# Nanobody substitutions against a NUDIX domain protein

The target is a NUDIX domain-containing protein from Streptomycetaceae.

Target sequence: MSKPWMPREEFVKTLPRALHGCGVLLFDPVGRLLLLHDSYSESRAAQGWPQRWWAPGGLLDAGEAPVDGARRELLEETGLRMDGPLVPIGVDFLPPAEGWPPVTTYFFCGGALTWQQVESITLSEEHDDHQFRQLSEWEDPLSSTMHGRLTALVAAHATGRQVILHCGRPM

Starting nanobody, numbered sequentially along the chain: EVQLVESGGGLVQPGRSLTLSCAASGSISSNRLMGWYRQAPGKQRELVAAIHSTSTYYADSVKGRFTISRDNAKNSIYLQMNSLRPEDTALYYCARFLHYDGLNPYWGQGTQVTVSS

Predicted structure:
């Protein structure tokens, strides 16, 4: 069955859509993982949201490469300007849900911060706290899915590998 | 703490228009994903429209009738609803997505739109 010809702009509208995000894992000099606390905490509690801690990150802008989005989100959310390499450590795939296309999130590791960088963190109004904890100490505050995701990403980084995740779980 | 406050709902006749507003109480990055959901009685909440940077998205049921827009200076988004139908009757929620994980939005309290004769 042949398709009728159409202009590129119209054809592109017929193709599947996806959203893309980014996240950055950073550690303090003694290996504790940075997460940021969501300022919407009272409103989220009233709406029943369980997850309040996140790695720096967000959705990519139109045409933005994942590593560039990671640097932008890191700067916007923490004030940290990371000029050094961001090492890709994994990708998480979230299937379509609630009328949204699938979301693919690219995760990077920026390594260890200096203590001066730790002291310089300045949060935007979108986050009201940040903490550094050992990964095991993050287990209680996080959903099992989020903790599992971070565990897989940290392990991938430690071994010089990259991981593909489906809803936070290794494939 | 950031809160979302919806306004502009009301009772209108079919074929008329309404503009919904959503103001954020704190500073919001201009590139965050925001949108409108609606929930009719006995139905699941559904995405109506969304805006991210300059890109917009619409549910098929509202394409051509509804327009989402953003005023970054006022930390606000709007939903212009034209050619309203009884099927558009719902509680309309402003939504903000802070992070990539699951696209789990924060909703405001909602504003009621009722379309009837």
């Amino acid at each position: 069955m042949s398709k009728p010809w159409m202009p590129r702009e119209e054809f592109v509208k017929t193709l599947p859509r996806a959203l893309h995000g980014c996240g950055v894992l950073l550690f303090d000099p003694v290996g504790r993982l940075l997460l940021l606390h969501d300022s919407y905490s009272e409103s989220r509690a009233a709406q029943g949201w369980p997850q309040r801690w996140w790695a720096p990150g967000g959705l990519l802008d139109a045409g933005e490469a994942p590593v560039d989005g990671a640097r932008r989100e890191l700067l916007e959310e923490t004030g940290l300007r990371m000029d050094g390499p961001l090492v890709p450590i994994g990708v998480d795939f979230l299937p379509p849900a609630e009328g949204w296309p699938p979301v693919t999130t690219y995760f990077f590791c920026g390594g260890a911060l200096t203590w001066q960088q730790v002291e310089s963190i300045t949060l935007s109004e979108e986050h009201d706290d940040h903490q550094f904890r050992q990964l095991s100490e993050w287990e209680d505050p996080l959903s099992s899915t989020m903790h599992g995701r971070l565990t897989a990403l940290v392990a991938a980084h430690a071994t010089g590998r990259q991981v593909i995740l489906h809803c936070g779980r290794p494939m | 703490e950031v809160q979302l406050v919806e306004s502009g709902g009301g009772l209108v006749q079919p074929g008329r228009s309404l503009t919904l507003s959503c103001a954020a109480s704190g500073s919001i990055s201009s590139n965050r994903l925001m949108g409108w959901y609606r929930q009719a009685p006995g139905k699941q909440r559904e995405l109506v429209a969304a805006i991210h940077s300059t890109s917009t998205y619409y549910a098929d049921s509202v394409k051509g009738r509804f327009t989402i827009s953003r005023d970054n200076a006022k930390n606000s988004i709007y939903l212009q609803m034209n050619s309203l139908r009884p099927e558009d009757t719902a509680l309309y929620y402003c939504a903000r997505f802070l992070h990539y994980d699951g696209l789990n939005p924060y909703w405001g309290q909602g504003t009621q739109v009722t379309v009837s004769s």

All structures and binding outcomes here are computed predictions, not measurements.

## 1. H99S

Does H99S, in the nanobody's CDR3, hurt binding? No, predicted binding is essentially unchanged. His99 rests against the target's Trp54 and His127, whereas the smaller serine contacts target Leu59 and hydrogen-bonds to its backbone. One set of contacts appears to make up for the other, and the starting nanobody remains the working design.

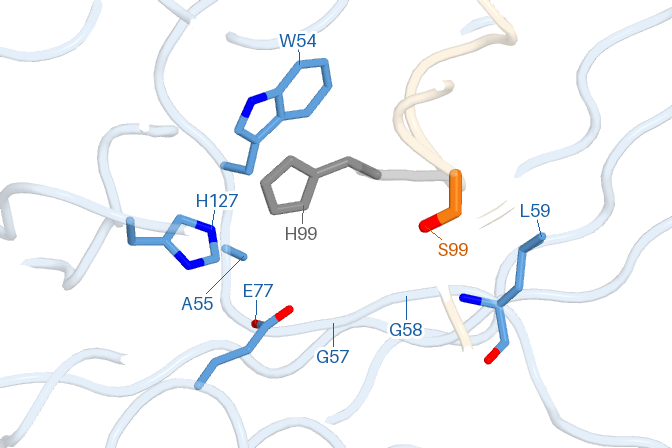
H99S, with the old side chain in gray, the new one in orange and target residues including Trp54, Leu59 and His127 in blue. Here and below, any dashes link polar atoms that lie close in one sampled model; a bond that most other predictions lack is treated as absent in the text.

## 2. Y100L

Is it true that Y100L, in CDR3, would leave binding unaffected? Yes, modelled binding stays about the same. Tyr100 lies against the target's Gly57, Gly58, Thr105 and Phe107, while leucine meets its Leu59 and Val103. This looks like an even exchange of largely nonpolar contacts, and the working design keeps tyrosine.

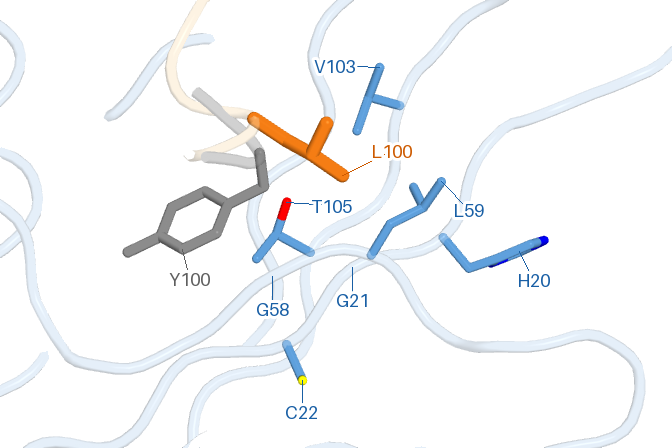
Y100L beside target residues Gly58, Leu59, Val103 and Thr105.

## 3. G102L

What effect does G102L have on binding? A favourable one: predicted binding improves. Gly102, in CDR3, only grazes target Leu94, but leucine reaches the target's Trp100 and Val103. Covering these hydrophobic side chains plausibly outweighs the losses nearby, which include the salt bridge from binder Asp101 to target Arg149. This mutant becomes the working design.

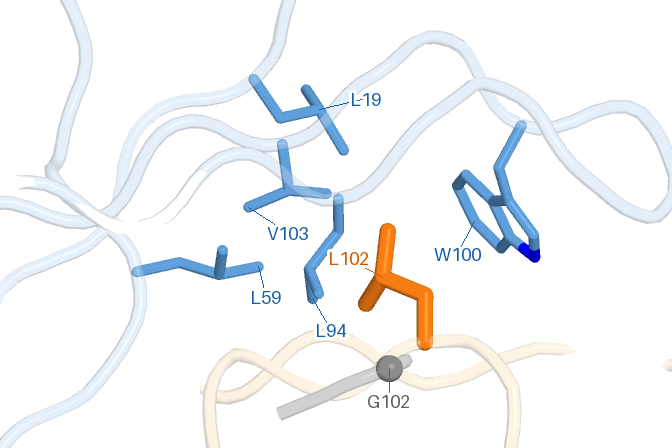
G102L among target residues Leu94, Trp100 and Val103.

## 4. H52Q

Does H52Q, in CDR2, weaken binding? No, computed binding is much as before. His52 sits at the fringe of the target's Leu59, Leu60 and Asp61, and glutamine likewise only brushes the leucines. Neither side chain is closely engaged, which may explain the tolerance. The substitution is not carried forward.

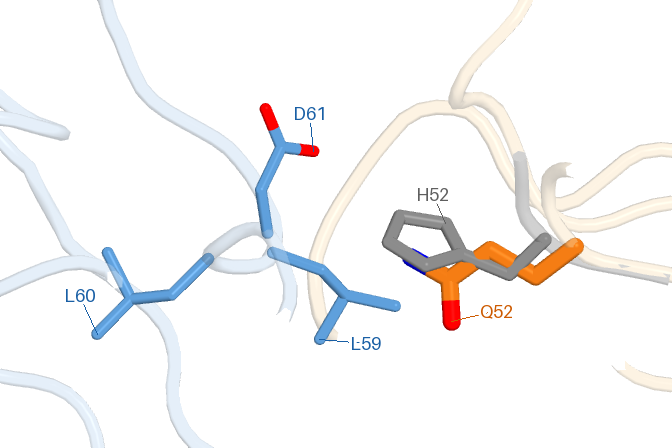
H52Q near target residues Leu59, Leu60 and Asp61.

## 5. F97R/Y100N

Would the CDR3 pair F97R/Y100N leave binding unaffected? No, binding is predicted to drop. Arg97 still lies against target Trp100, but puts a charge where Phe97 offers an aromatic ring. Asn100 contacts the target's Gly21 and Gly58, giving up the tyrosine's hold on Thr105 and Phe107. Poorer hydrophobic packing is a reasonable explanation, though neither substitution can be blamed alone. Both are set aside.

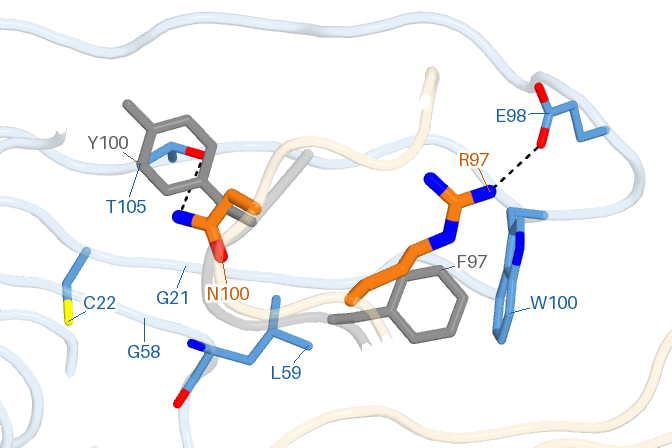
F97R/Y100N with target residues Gly21, Gly58, Trp100 and Thr105.

## 6. R32V

How does R32V, in CDR1, affect binding? Unfavourably: modelled binding suffers. Arg32 forms salt bridges with the target's Glu73, Glu77 and Glu126, while the short, uncharged valine scarcely reaches Glu126. This acidic patch seems to call for a long, positively charged partner, and the working design retains arginine.

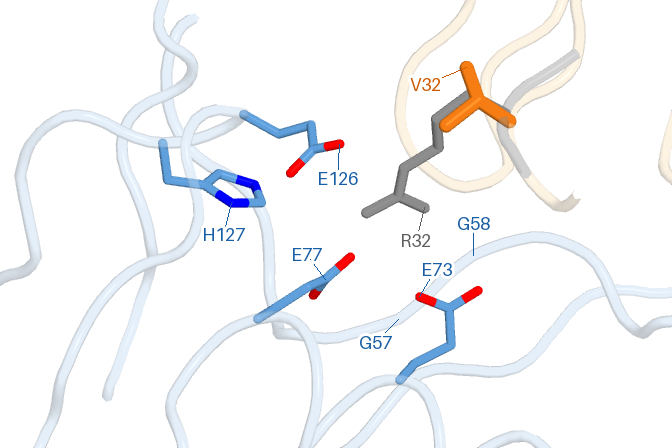
R32V facing target residues Glu73, Glu77 and Glu126.

## 7. L98H

Does L98H, in CDR3, hurt binding? No, it is predicted to help. Leu98 lies against the target's acidic Asp38 and Glu126, an awkward setting for a hydrocarbon, whereas histidine sets its ring against target Trp54.

The whole pose also shifts. Binder Arg96 gains a salt bridge to target Asp38, and binder His99 settles onto target Gly58 and Leu59, while binder Arg32 loses its bridges to target Glu73 and Glu77. The benefit may therefore come from the rearrangement as much as from histidine itself. L98H joins G102L in the working design.

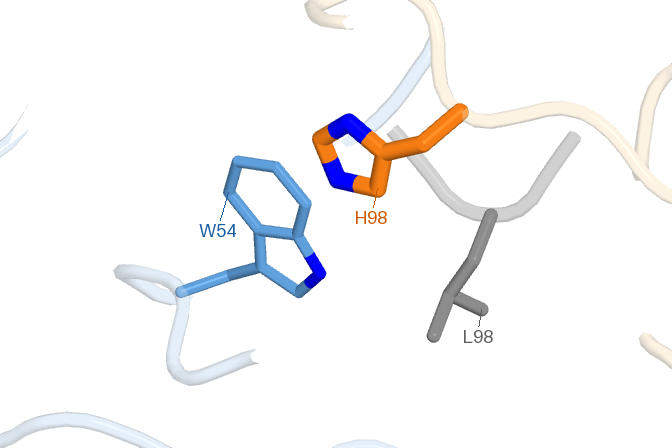
L98H beside target Trp54, with the old binder laid onto the new pose.

## 8. S27I

Is it true that S27I, in CDR1, would make no difference? No, computed binding falls. Ser27 contacts target Glu125 and hydrogen-bonds to it through the binder backbone. Isoleucine keeps the contact without the bond, and a salt bridge from binder Asp101 to target Arg52 also disappears. A small polar residue probably suits this acidic neighbour better, so serine stays.

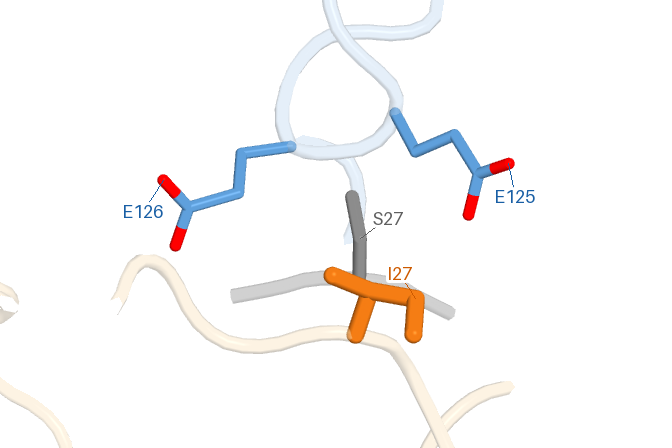
S27I next to target residues Glu125 and Glu126.

## 9. N104F

What does N104F, in CDR3, do to binding? It lowers predicted binding. Both residues lean on target Trp49 and make a backbone hydrogen bond to target Arg44, so the local contacts do not explain the decline. Elsewhere, binder Asp101 loses its salt bridge to target Arg52 and binder Pro105 its backbone bond to Arg44, which may contribute. Asparagine is retained.

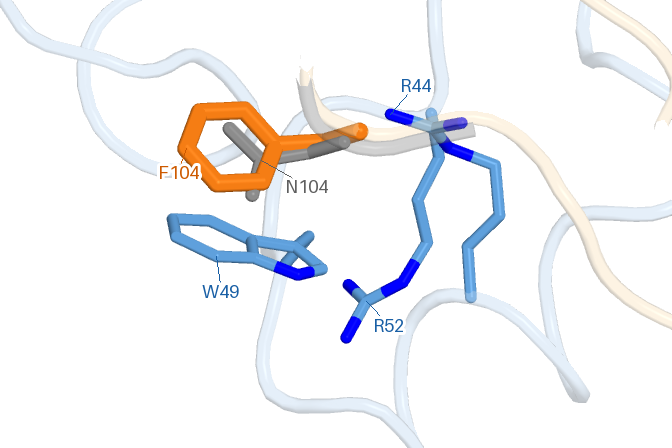
N104F with target residues Arg44, Trp49 and Arg52.

## 10. L103G

Does L103G harm binding? Yes, binding is expected to weaken. Leu103, in CDR3, rests on the target loop at Ala97 and Glu98, and glycine keeps only a faint contact with Glu98. Removing the side chain sacrifices packing and may make CDR3 floppier. A new salt bridge from binder Arg45 to target Glu98 apparently cannot compensate, and leucine stays.

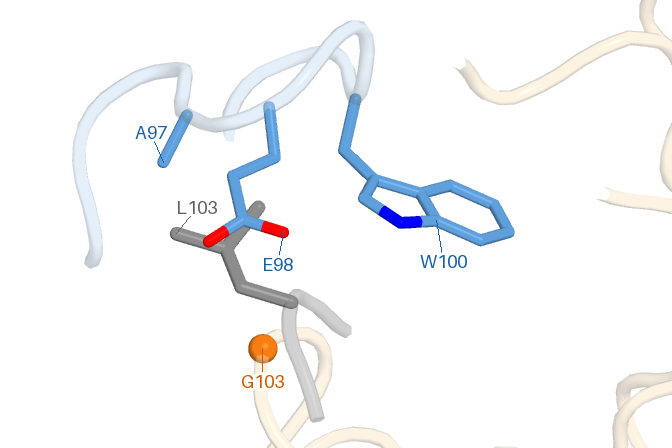
L103G alongside target residues Ala97, Glu98 and Trp100.

## 11. I28N

Would I28N, in CDR1, leave binding as it is? No, modelled binding drops. Ile28 only skims the target's Tyr40 and Glu126, and asparagine is similarly remote, so direct contacts say little. The neighbouring Ser27 does lose its backbone hydrogen bond to target Glu125, suggesting that isoleucine helps hold CDR1 in shape. The working design is unchanged.

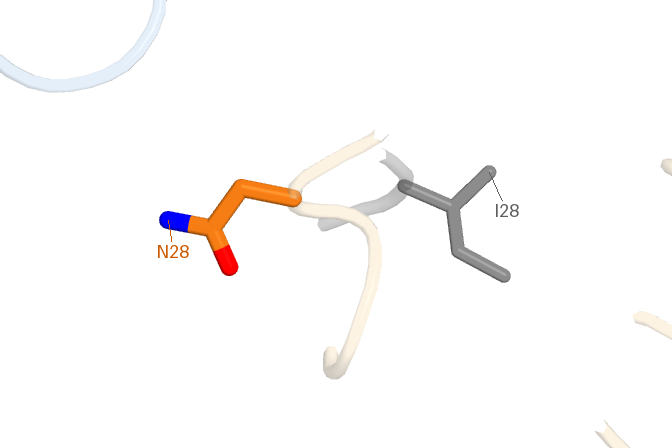
I28N, with the old binder laid onto the new pose and no target residue close enough to be drawn.

## 12. Y100L

How does Y100L affect binding now that G102L and L98H are present? Favourably: predicted binding improves. In this pose, tyrosine and leucine both contact the target's Trp54, Thr105, Phe107 and Arg149, so the partners alone do not explain the gain. The more compact leucine may fit this pocket more comfortably.

The same substitution is neutral in mutant 2, where leucine meets different target residues, so its value appears to depend on the surrounding loop and pose. Y100L enters the working design.

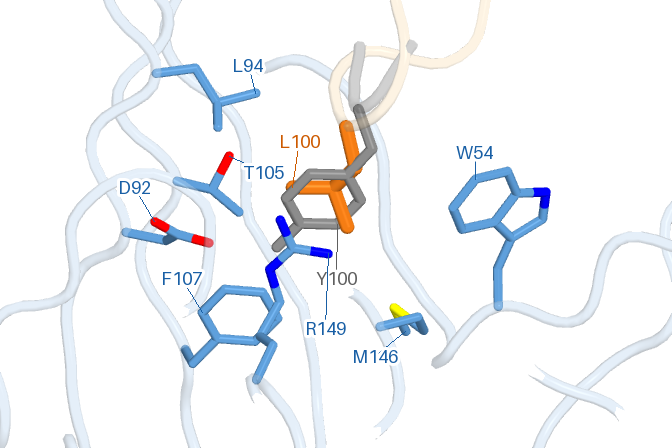
Y100L among target residues Trp54, Thr105, Phe107 and Arg149.

## 13. P105L

Does P105L, in CDR3, hurt binding? Yes, predicted binding falls sharply. Neither residue does more than graze target Trp49, but contacts change well beyond this site. The binder's N-terminus rearranges, and target Glu126 loses both its salt bridge with binder Arg96 and its packing with binder Ser29. Proline restricts the backbone, so it may brace CDR3 in a shape that other contacts rely on. It stays in place.

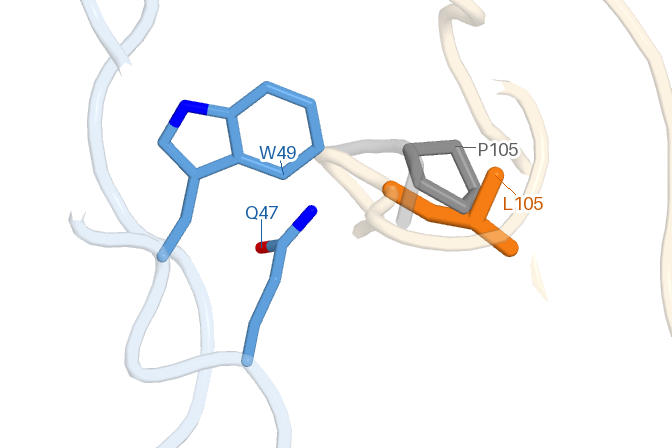
P105L near target residues Gln47 and Trp49.

## 14. G26L/Y57L

Is it true that G26L/Y57L would leave binding unaffected? No, binding is predicted to rise. In CDR1, Leu26 remains, like glycine, on the margin of the target's Tyr40 and Glu125, and also skims its Ser39. In CDR2, Tyr57 hardly reaches target Gly99, whereas Leu57 sits against target Trp100. Binder Arg45 also gains a salt bridge to target Glu98.

Extra hydrophobic cover for Trp100 is a plausible cause, but neither substitution is tested alone. Both pass into the working design.

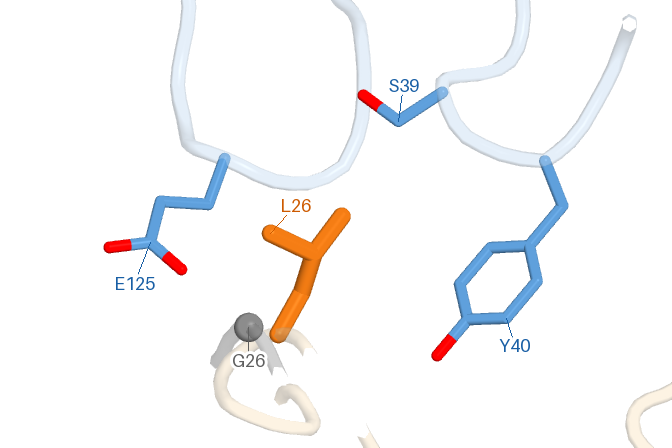
G26L beside target residues Ser39, Tyr40 and Glu125.

## 15. H99F

What is the effect of H99F, in CDR3? It is neutral: computed binding hardly moves. Both rings contact the target's Gly58, Leu59 and Thr105, with phenylalanine adding Gly21 and Gly57 but letting go of Val103. Together with the serine of mutant 1, this suggests a position that accepts quite different side chains. The working design keeps histidine.

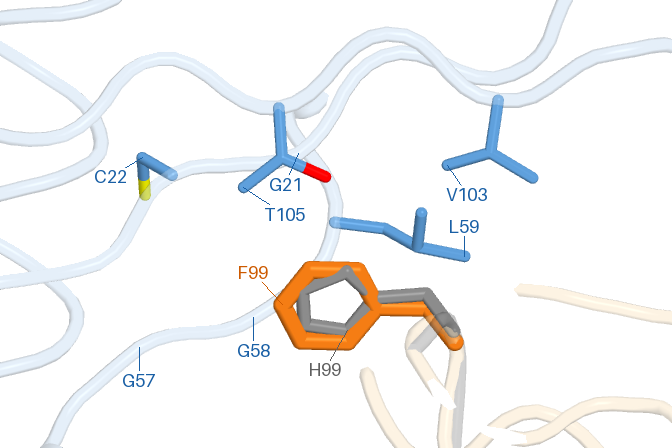
H99F among target residues Gly21, Gly57, Gly58, Leu59, Val103 and Thr105.

## 16. L100Y

Does L100Y weaken binding? Yes, modelled binding declines. Tyrosine meets the same target residues as leucine, namely Trp54, Thr105, Phe107 and Arg149, but binder His99 loses touch with target Val103 and binder Arg45 loses its bridge to target Glu98. As in mutant 12, the larger, more polar ring seems to fit this pose less well. Leucine is retained.

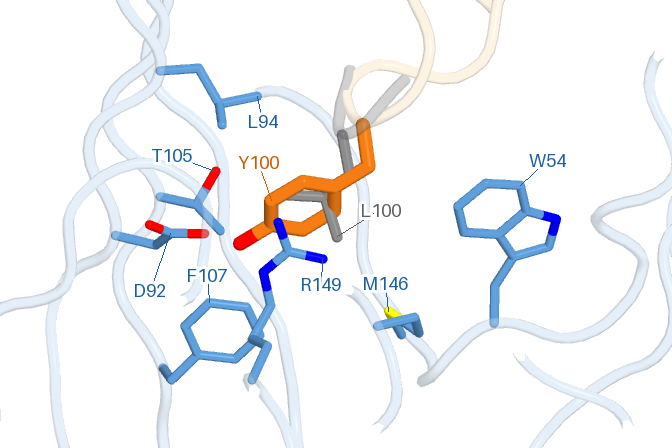
L100Y surrounded by target residues Trp54, Thr105, Phe107 and Arg149.

## 17. R32H

Would R32H, in CDR1, leave binding unaffected? No, predicted binding drops steeply. Arg32 forms a salt bridge with target Glu126, which the shorter, mostly uncharged histidine scarcely reaches. Binder Ser29 also loses its backbone hydrogen bond to that glutamate. As with valine, the likely problem is the loss of both reach and charge, and arginine stays.

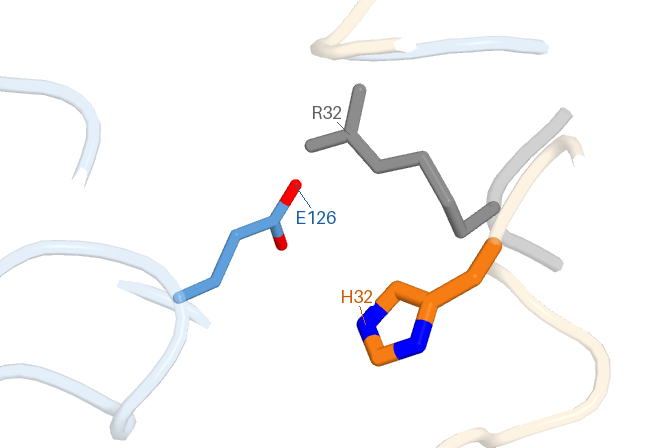
R32H opposite target Glu126.

## What this target wants from a binder

The best design of the series is mutant 14, which carries G26L/Y57L/L98H/Y100L/G102L. It is predicted to bind far better than the starting nanobody, and its interface is modelled with confidence.

Final sequence: EVQLVESGGGLVQPGRSLTLSCAASLSISSNRLMGWYRQAPGKQRELVAAIHSTSTLYADSVKGRFTISRDNAKNSIYLQMNSLRPEDTALYYCARFHHLDLLNPYWGQGTQVTVSS

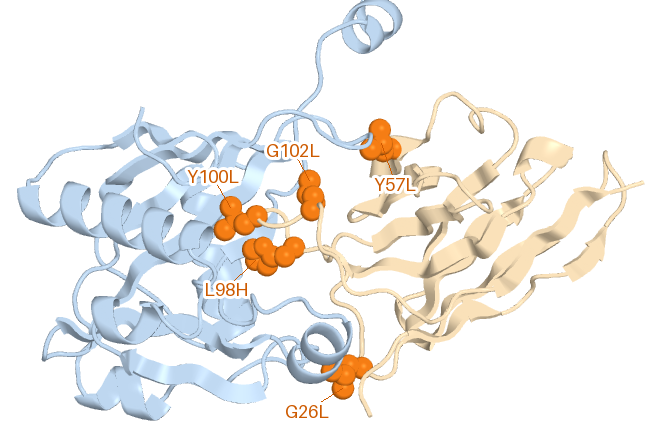
The whole final complex, with the target in pale blue, the binder in pale orange and the side chains that differ from the start as orange spheres.

The predictions favour hydrophobic cover around the target's Trp100, supplied by the binder's Leu33, Leu47, Ala50, Leu57, Phe97 and Leu102, with Leu103 resting on the same target loop. Elsewhere in CDR3, they favour histidine at 98 against target Trp54 and, in the resulting pose, leucine over tyrosine at 100 beside target Thr105 and Phe107.

The target's acidic residues appear to need charged and polar partners. Binder Arg32 pairs with Glu126, binder Arg96 with Asp38 and Glu126, and binder Ser27 hydrogen-bonds to Glu125. Binder positions 52 and 99 tolerate the alternatives tried, without benefit.

The predictions argue against shortening or neutralising the binder's Arg32, putting bulky hydrophobic residues at 27 or 104, stripping the side chain from 103, or making 97 and 100 strongly polar together. They also favour keeping Ile28 and especially Pro105, which hardly meet the target but may shape the loops that do.